# Reading a nanobody interface, mutant by mutant

The target is an (S)-ureidoglycine aminohydrolase cupin domain-containing protein.

Target sequence: MSTTKWIDTDEYPLDHEPIEDWQRVDGSAAAGDEDSAARGEPTTAFAQLGTIAGADYGLWEMKAGTMRDVEGEEVFLVIRGTGRIDFDEPALAPIELAPGSLVRLEDGMKTRWYVDEAPLRKLFIAPSD

Starting nanobody, numbered sequentially along its chain: EVQLVESGGGVVQPGGSLRLSCAASGFTFSAHVMYWYRQAAGIERELIASIVGYVYEDYVDSVKGRFTISRDNSENTMYLQMNSLRAEDTGLYYCASARRYSGTVSGNANDYWGQGTLVTVSS

This is the structural model for those sequences.
């Protein structure tokens, strides 16, 4: 039997991978494998779920820890978890993240992500190619 | 309608320099991680450099210190400055890209590829 496309965003499985070397912050010497994740270095995951009206949407999540990033144009809604974004460039006030937080990111922002109650999972919406 | 077009390849002596360009169109260039690959005759294509944003670069060991990747998002163009060229650098050089979401890239294949520009390093 066919139905419309739907998922449970809380239960949707995501395959995690280690963060990249350039994303590491402050003396993290992790190997970039499962041992790194077991020692509390974060992993991330995503799945693009679809495209609508020129925008891609999907799920992203990060396990407990800290990473730095360079953002693209995006809006996201936190589904689960808690944490914080610090903004290094441009200099902006930090944002505390909790379920229901809706955040707009601009292309080129340099950020640091801190995840406390893991995993932090977000629904993202970003321009399609 | 998506295009990645490499240019700047040519013949150069050992120890010489070349600068490759990759002009992109038809996709959101700034949202992609950009890559350079090379392929020598009879060998599988090898990733040699990557760049995220304007800041985060990575290189395979054989080119570290000799090659520099850069990009100009306002011109939708990526570059590879190749210095101290050696005979083993001979091959086809491809640009490629993969869309990134919050620092995460689909790991198995790039979204777009160029057709390559030939670099020959010979005496």

All structures and outcomes here are computed predictions, and none has been checked by experiment.

## 1. G103K

In the binder's CDR3 loop, G103 makes a backbone hydrogen bond to target D69. True or false: the G103K mutant binds less tightly than the starting design.

Result: True, predicted binding is far weaker. No reliable bound structure emerges. A long lysine probably needs room, or a backbone shape, that this glycine position cannot offer.

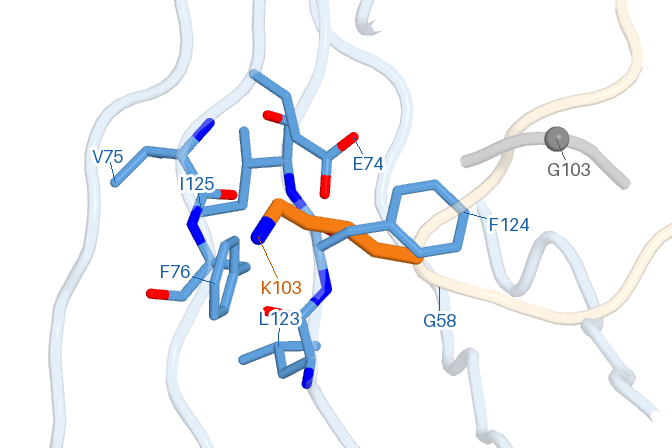
G103K laid onto the earlier pose, with the old side chain gray, the new one orange, and target residues including E74, F76 and F124 blue. In every panel, a dashed line is a polar contact in that particular model; the text goes by what most predictions agree on, which may be fewer bonds.

## 2. R99N

Binder R99 forms salt bridges with target D56 and D129 and hydrogen-bonds to the backbone of target P127. What is the net effect of R99N on binding?

Result: A large predicted loss. The mutant's placement is uncertain, but a short, neutral asparagine is unlikely to span both acids as arginine does.

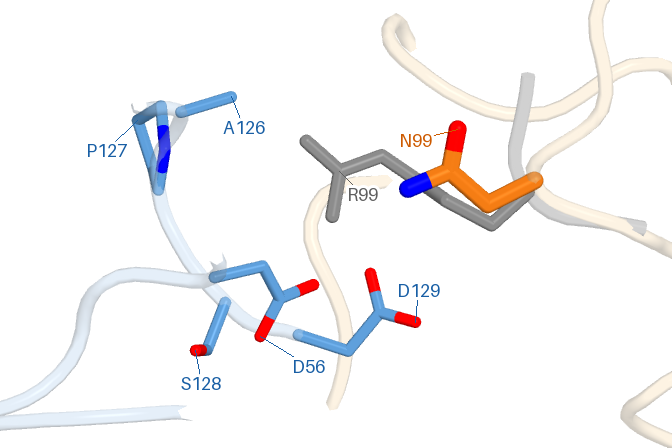
R99N laid onto the earlier pose, near target D56, P127 and D129.

## 3. R100W/V105L

Binder R100 makes a salt bridge with target D69 and a hydrogen bond to the target's V70 backbone, while binder V105 grazes target F46. Does R100W/V105L reduce the binder's hold?

Result: Yes, the predicted hold is reduced. The new contacts cannot be assigned reliably. Added bulk may fit poorly, though either substitution could be responsible.

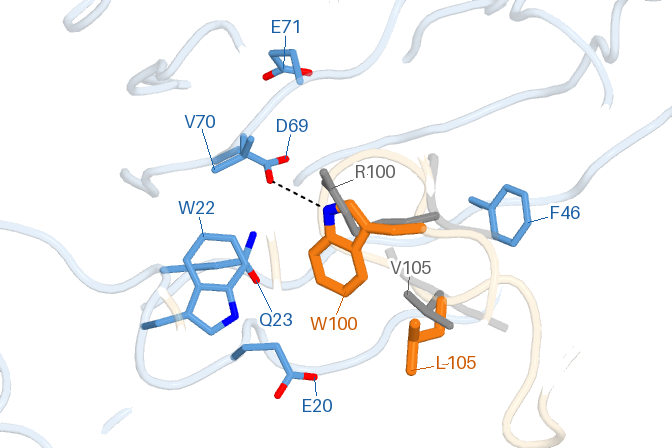
R100W/V105L with target W22, F46, D69 and V70.

## 4. T28N/Y101T

Binder T28, in CDR1, hydrogen-bonds to target S128 and D129. Binder Y101 lies against target F46, D56, F124 and A126 and hydrogen-bonds to that aspartate. Does T28N/Y101T improve binding?

Result: No, a large regression is predicted, with no dependable pose. Threonine is probably too small to cover the tyrosine's partly aromatic patch, although T28N may contribute.

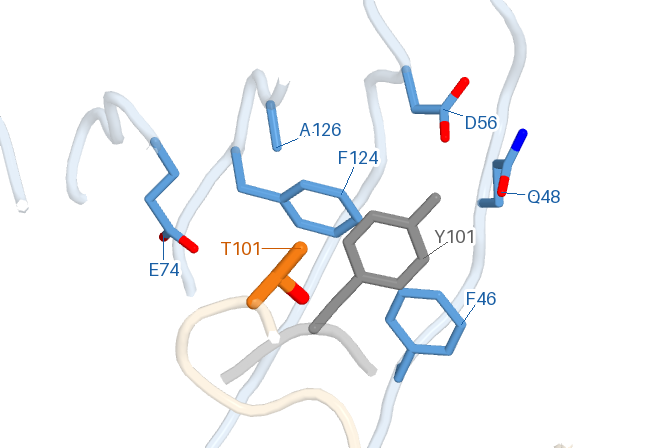
Y101T with target F46, D56, F124 and A126.

## 5. T28K/H32N

Binder T28 holds the target's last residues, S128 and D129, and binder H32 rests against D129 and hydrogen-bonds to it. How does binding shift, if at all, with T28K/H32N?

Result: Predicted binding shifts downward, so the starting design remains the best design so far. The bound arrangement is unclear. A positive charge near the acidic chain end seems insufficient, perhaps because existing hydrogen bonds are disturbed.

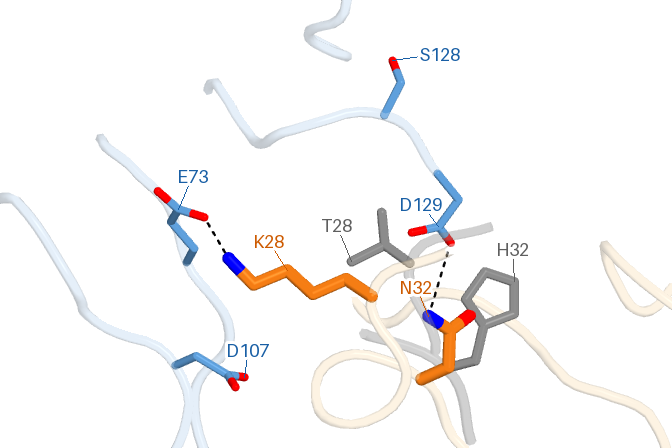
T28K/H32N with target D107, S128 and D129.

## 6. R100M

Binder R100 pairs with target D69 and bonds to the backbone of target V70. True or false: R100M binds less tightly than the best design so far.

Result: False, it is predicted to bind more tightly, and R100M is carried forward. Methionine only brushes target W22 and V70, so the contacts do not readily explain the gain. Possibly arginine's polar bonds do little to repay the cost of shedding water.

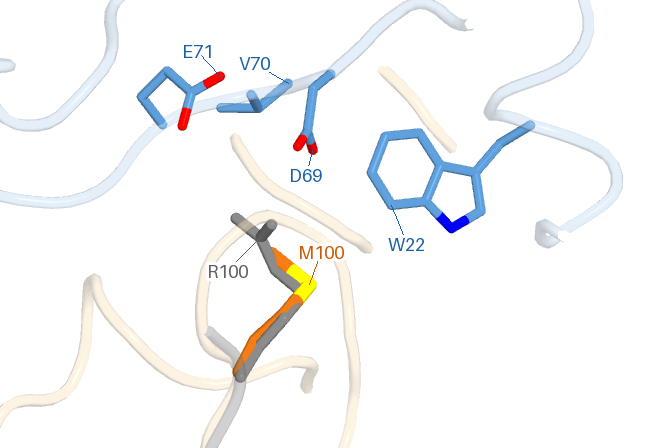
R100M with target W22, D69 and V70.

## 7. Y101R/Y112R

Binder Y101 covers target F46, D56, F124 and A126, while binder Y112 just reaches target D129. What is the net effect of Y101R/Y112R?

Result: A large net loss in predicted binding, with no trustworthy pose. Both positions have an acid nearby, but the mostly nonpolar surroundings of position 101 may suit a charge poorly. The two effects cannot be separated.

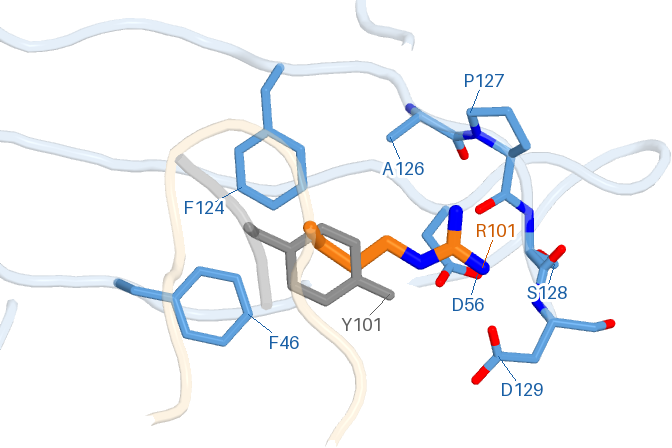
Y101R laid onto the earlier pose, near target F46, D56 and F124.

## 8. Y101V

Binder Y101 combines packing against target F46, D56, F124 and A126 with a hydrogen bond to D56. Does Y101V alone loosen the binder's hold?

Result: Yes, the modelled hold is weaker. Valine still meets target F46 and F124 but misses D56 and A126, and binder R99 loses its salt bridge to target D129. Nonpolar contact alone apparently cannot replace tyrosine's reach and hydroxyl group.

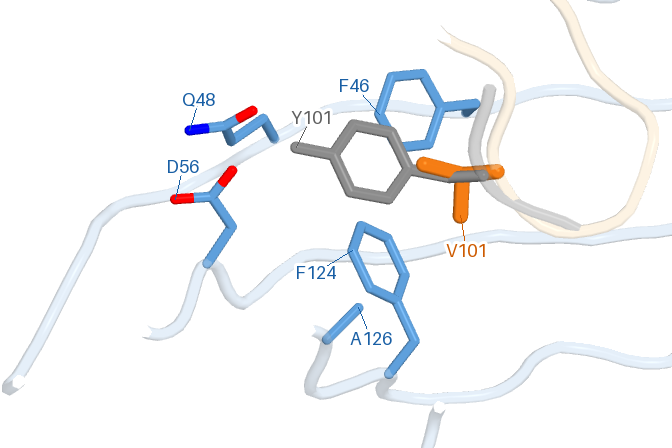
Y101V with target F46, D56, F124 and A126.

## 9. V55I/Y56R

In the binder's CDR2, V55 leans on target K110, and Y56 sits against target W22, R68 and V70. Is V55I/Y56R an improvement?

Result: No, computed binding regresses sharply, and the binder cannot be placed with confidence. Arginine may be repelled by target R68, though the milder V55I is not tested alone.

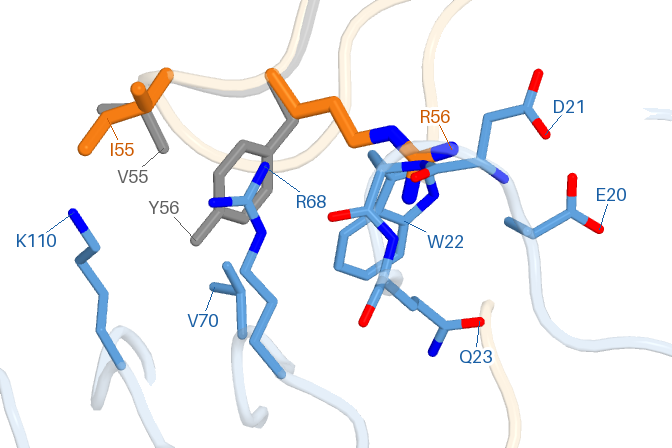
V55I/Y56R laid onto the earlier pose, near target W22, R68, V70 and K110.

## 10. T28L

Binder T28 bonds through its side chain to the backbone of target S128, and through its own backbone to target D129. How does binding shift, if at all, with T28L?

Result: Predicted binding shifts upward, and T28L joins R100M in the best design so far. Leucine keeps the backbone bond to target D129 and settles against target P127. Packing on that nonpolar ring plausibly outweighs losing both the S128 bond and the bond from binder G103 to target D69.

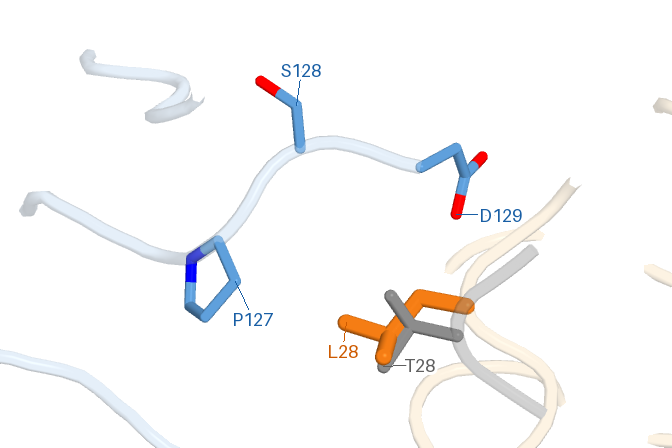
T28L with target P127, S128 and D129.

## 11. T104S/N108G

Binder T104 touches target F46 and hydrogen-bonds to target W60, while binder N108 has no lasting target contact. True or false: T104S/N108G binds less tightly than the best design so far.

Result: False, predicted binding is roughly equal, and the pair is not kept. Serine retains the F46 contact without the W60 bond. Binder Y101 trades target A126 for Q48, and binder S106 leaves target F46. The bond from position 104 appears dispensable.

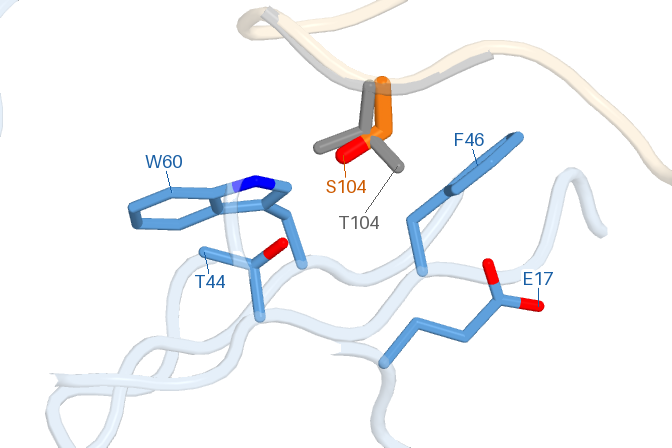
T104S with target T44, F46 and W60.

## 12. Y56K/M100D

Binder Y56 and M100 both rest on target W22, and the tyrosine also meets target R68 and V70. What is the net effect of Y56K/M100D?

Result: A large predicted loss, leaving the pose unresolved. Either charge may suit the tryptophan surface poorly. Repulsion is also possible, with lysine near target R68 and aspartate near target D69.

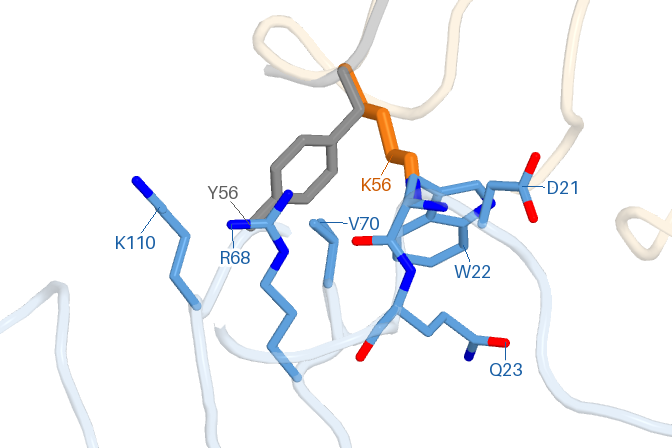
Y56K laid onto the earlier pose, near target W22, R68 and V70.

## 13. Y54D/S106P

Binder Y54 makes no consistent target contact, and binder S106 lies against target F46. Does Y54D/S106P reduce the binder's hold?

Result: No, the predicted hold becomes firmer, and both substitutions are carried forward. Aspartate forms a salt bridge with target K110, while proline stays against target F46. Binder S30 gains a hydrogen bond to target D107, and binder G103 and T104 lose theirs to target Q23 and W60, respectively. The new charge pair, a stiffer CDR3, or both could account for the gain.

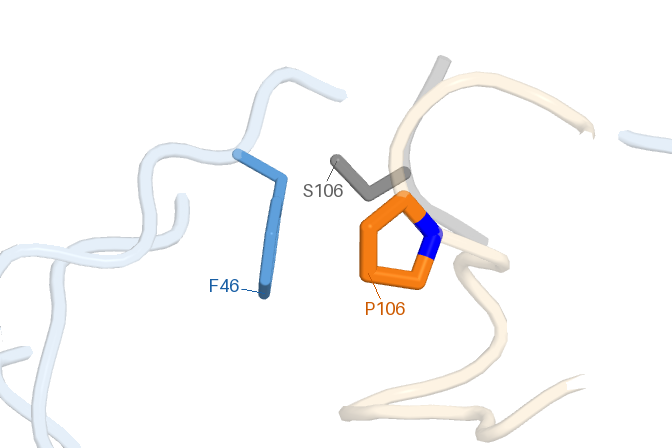
S106P with target F46.

## 14. Y56Q/R99F

Binder Y56 contacts target W22, R68 and V70, while binder R99 links target D56, P127 and D129. Does Y56Q/R99F improve binding?

Result: No, a large regression is predicted, without a well-defined pose. Phenylalanine cannot form salt bridges and glutamine lacks an aromatic face, so both sites may suffer.

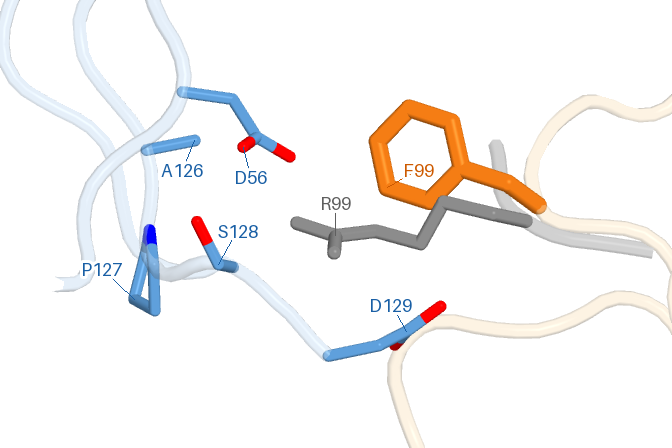
R99F laid onto the earlier pose, near target D56, P127 and D129.

## 15. M100R

Binder M100 rests on target W22, and M100R restores the starting residue. How does binding shift, if at all?

Result: Predicted binding stays about level, so methionine remains. Arginine touches target W22 and recovers its bonds to D69 and V70, and binder Y101 gains a hydrogen bond to target Q48. Binder S102, however, exchanges target W60 and K122 for E71. These changes may cancel, and methionine's earlier advantage seems to depend on the surrounding sequence.

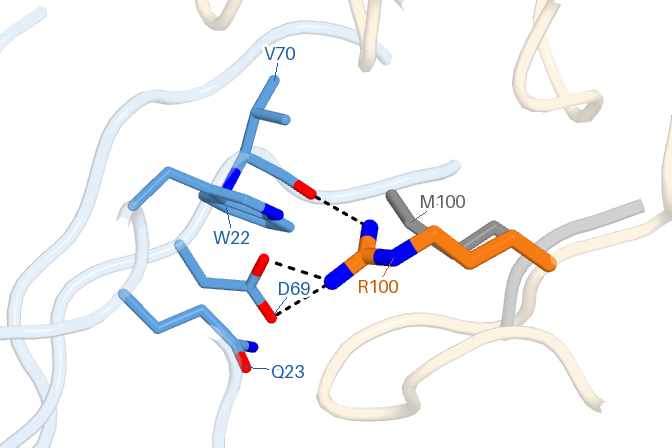
M100R with target W22, D69 and V70.

## 16. Y101L/Y112K

Binder Y101 now contacts target F46, Q48, D56, F124 and A126, while binder Y112 skims target D129. True or false: Y101L/Y112K binds less tightly than the best design so far.

Result: True, predicted binding is far weaker. Leucine keeps only target F46 and F124, and lysine pairs with target D129. Binder V52 and G103 gain contacts with target V70 and Q23, respectively, but binder D58 approaches the like-charged target D21. The resemblance to Y101V suggests that losing Y101 matters, without clearing Y112K.

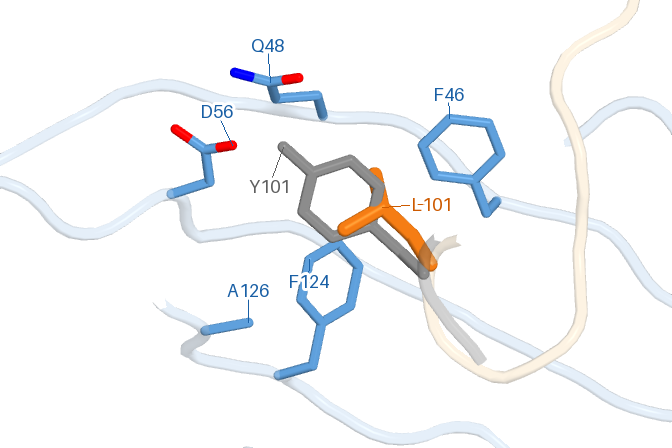
Y101L with target F46, Q48, D56, F124 and A126.

## 17. R99K/Y112H

Binder R99 bridges target D56 and D129 and bonds to the target's P127 backbone, while binder Y112 lightly contacts D129. What is the net effect of R99K/Y112H?

Result: A large net loss in predicted binding. Lysine keeps all of arginine's partners and adds packing against target D129, histidine still grazes that residue, and binder G103 regains its bond to target D69. These contacts do not explain the loss.

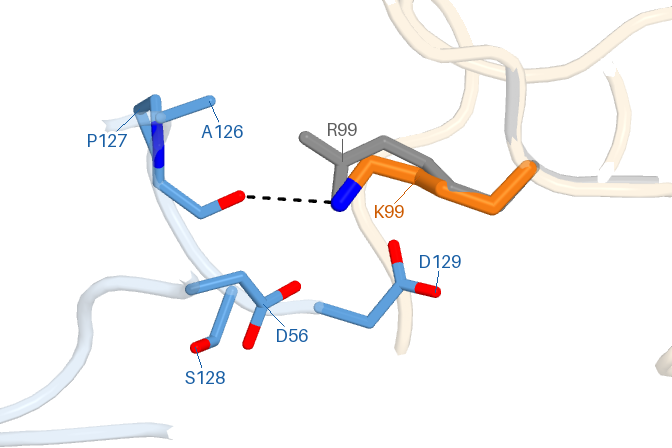
R99K with target D56, P127 and D129.

## What this target wants from a binder

The best design overall carries T28L/Y54D/R100M/S106P. It has a confidently modelled interface and is predicted to bind far better than the start.

Final sequence: EVQLVESGGGVVQPGGSLRLSCAASGFLFSAHVMYWYRQAAGIERELIASIVGDVYEDYVDSVKGRFTISRDNSENTMYLQMNSLRAEDTGLYYCASARMYSGTVPGNANDYWGQGTLVTVSS

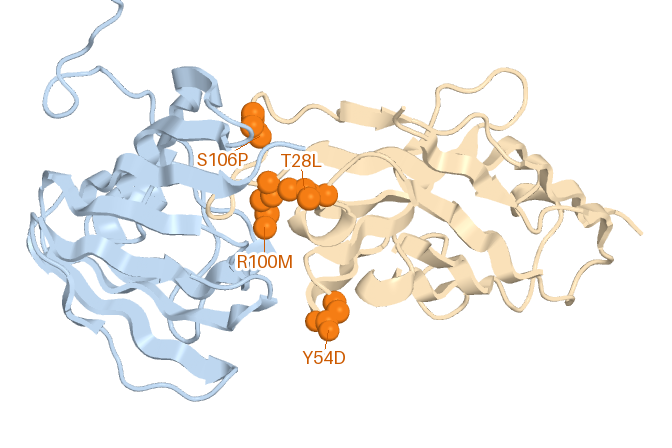
The final complex, with the target pale blue, the binder pale orange and side chains that differ from the start as orange spheres.

In the binder's CDR3, the predictions favor arginine at 99, between target D56 and D129, and tyrosine at 101, whose ring covers target F46 and F124 while its hydroxyl reaches D56. Glycine is strongly preferred to lysine at 103. Binder position 100 accepts methionine or arginine beside target W22, and compact residues at 104 and 106 suit target F46. Binder S102 hydrogen-bonds to target W60, E74 and K122, though alternatives are untested.

In the other loops, the predictions favor tyrosine at binder position 56 against target W22, R68 and V70, and leucine at 28 against target P127, with binder F27 and H32 holding target D129. Aspartate at 54, facing target K110, is favored together with proline at 106.

They argue against shrinking binder Y101, removing the charge at 99 or crowding 103. Every mutant replacing binder Y56 or Y112 also fares much worse, although each carries a second substitution. A new salt bridge is no guarantee of better predicted binding here, especially when it comes at the cost of aromatic packing.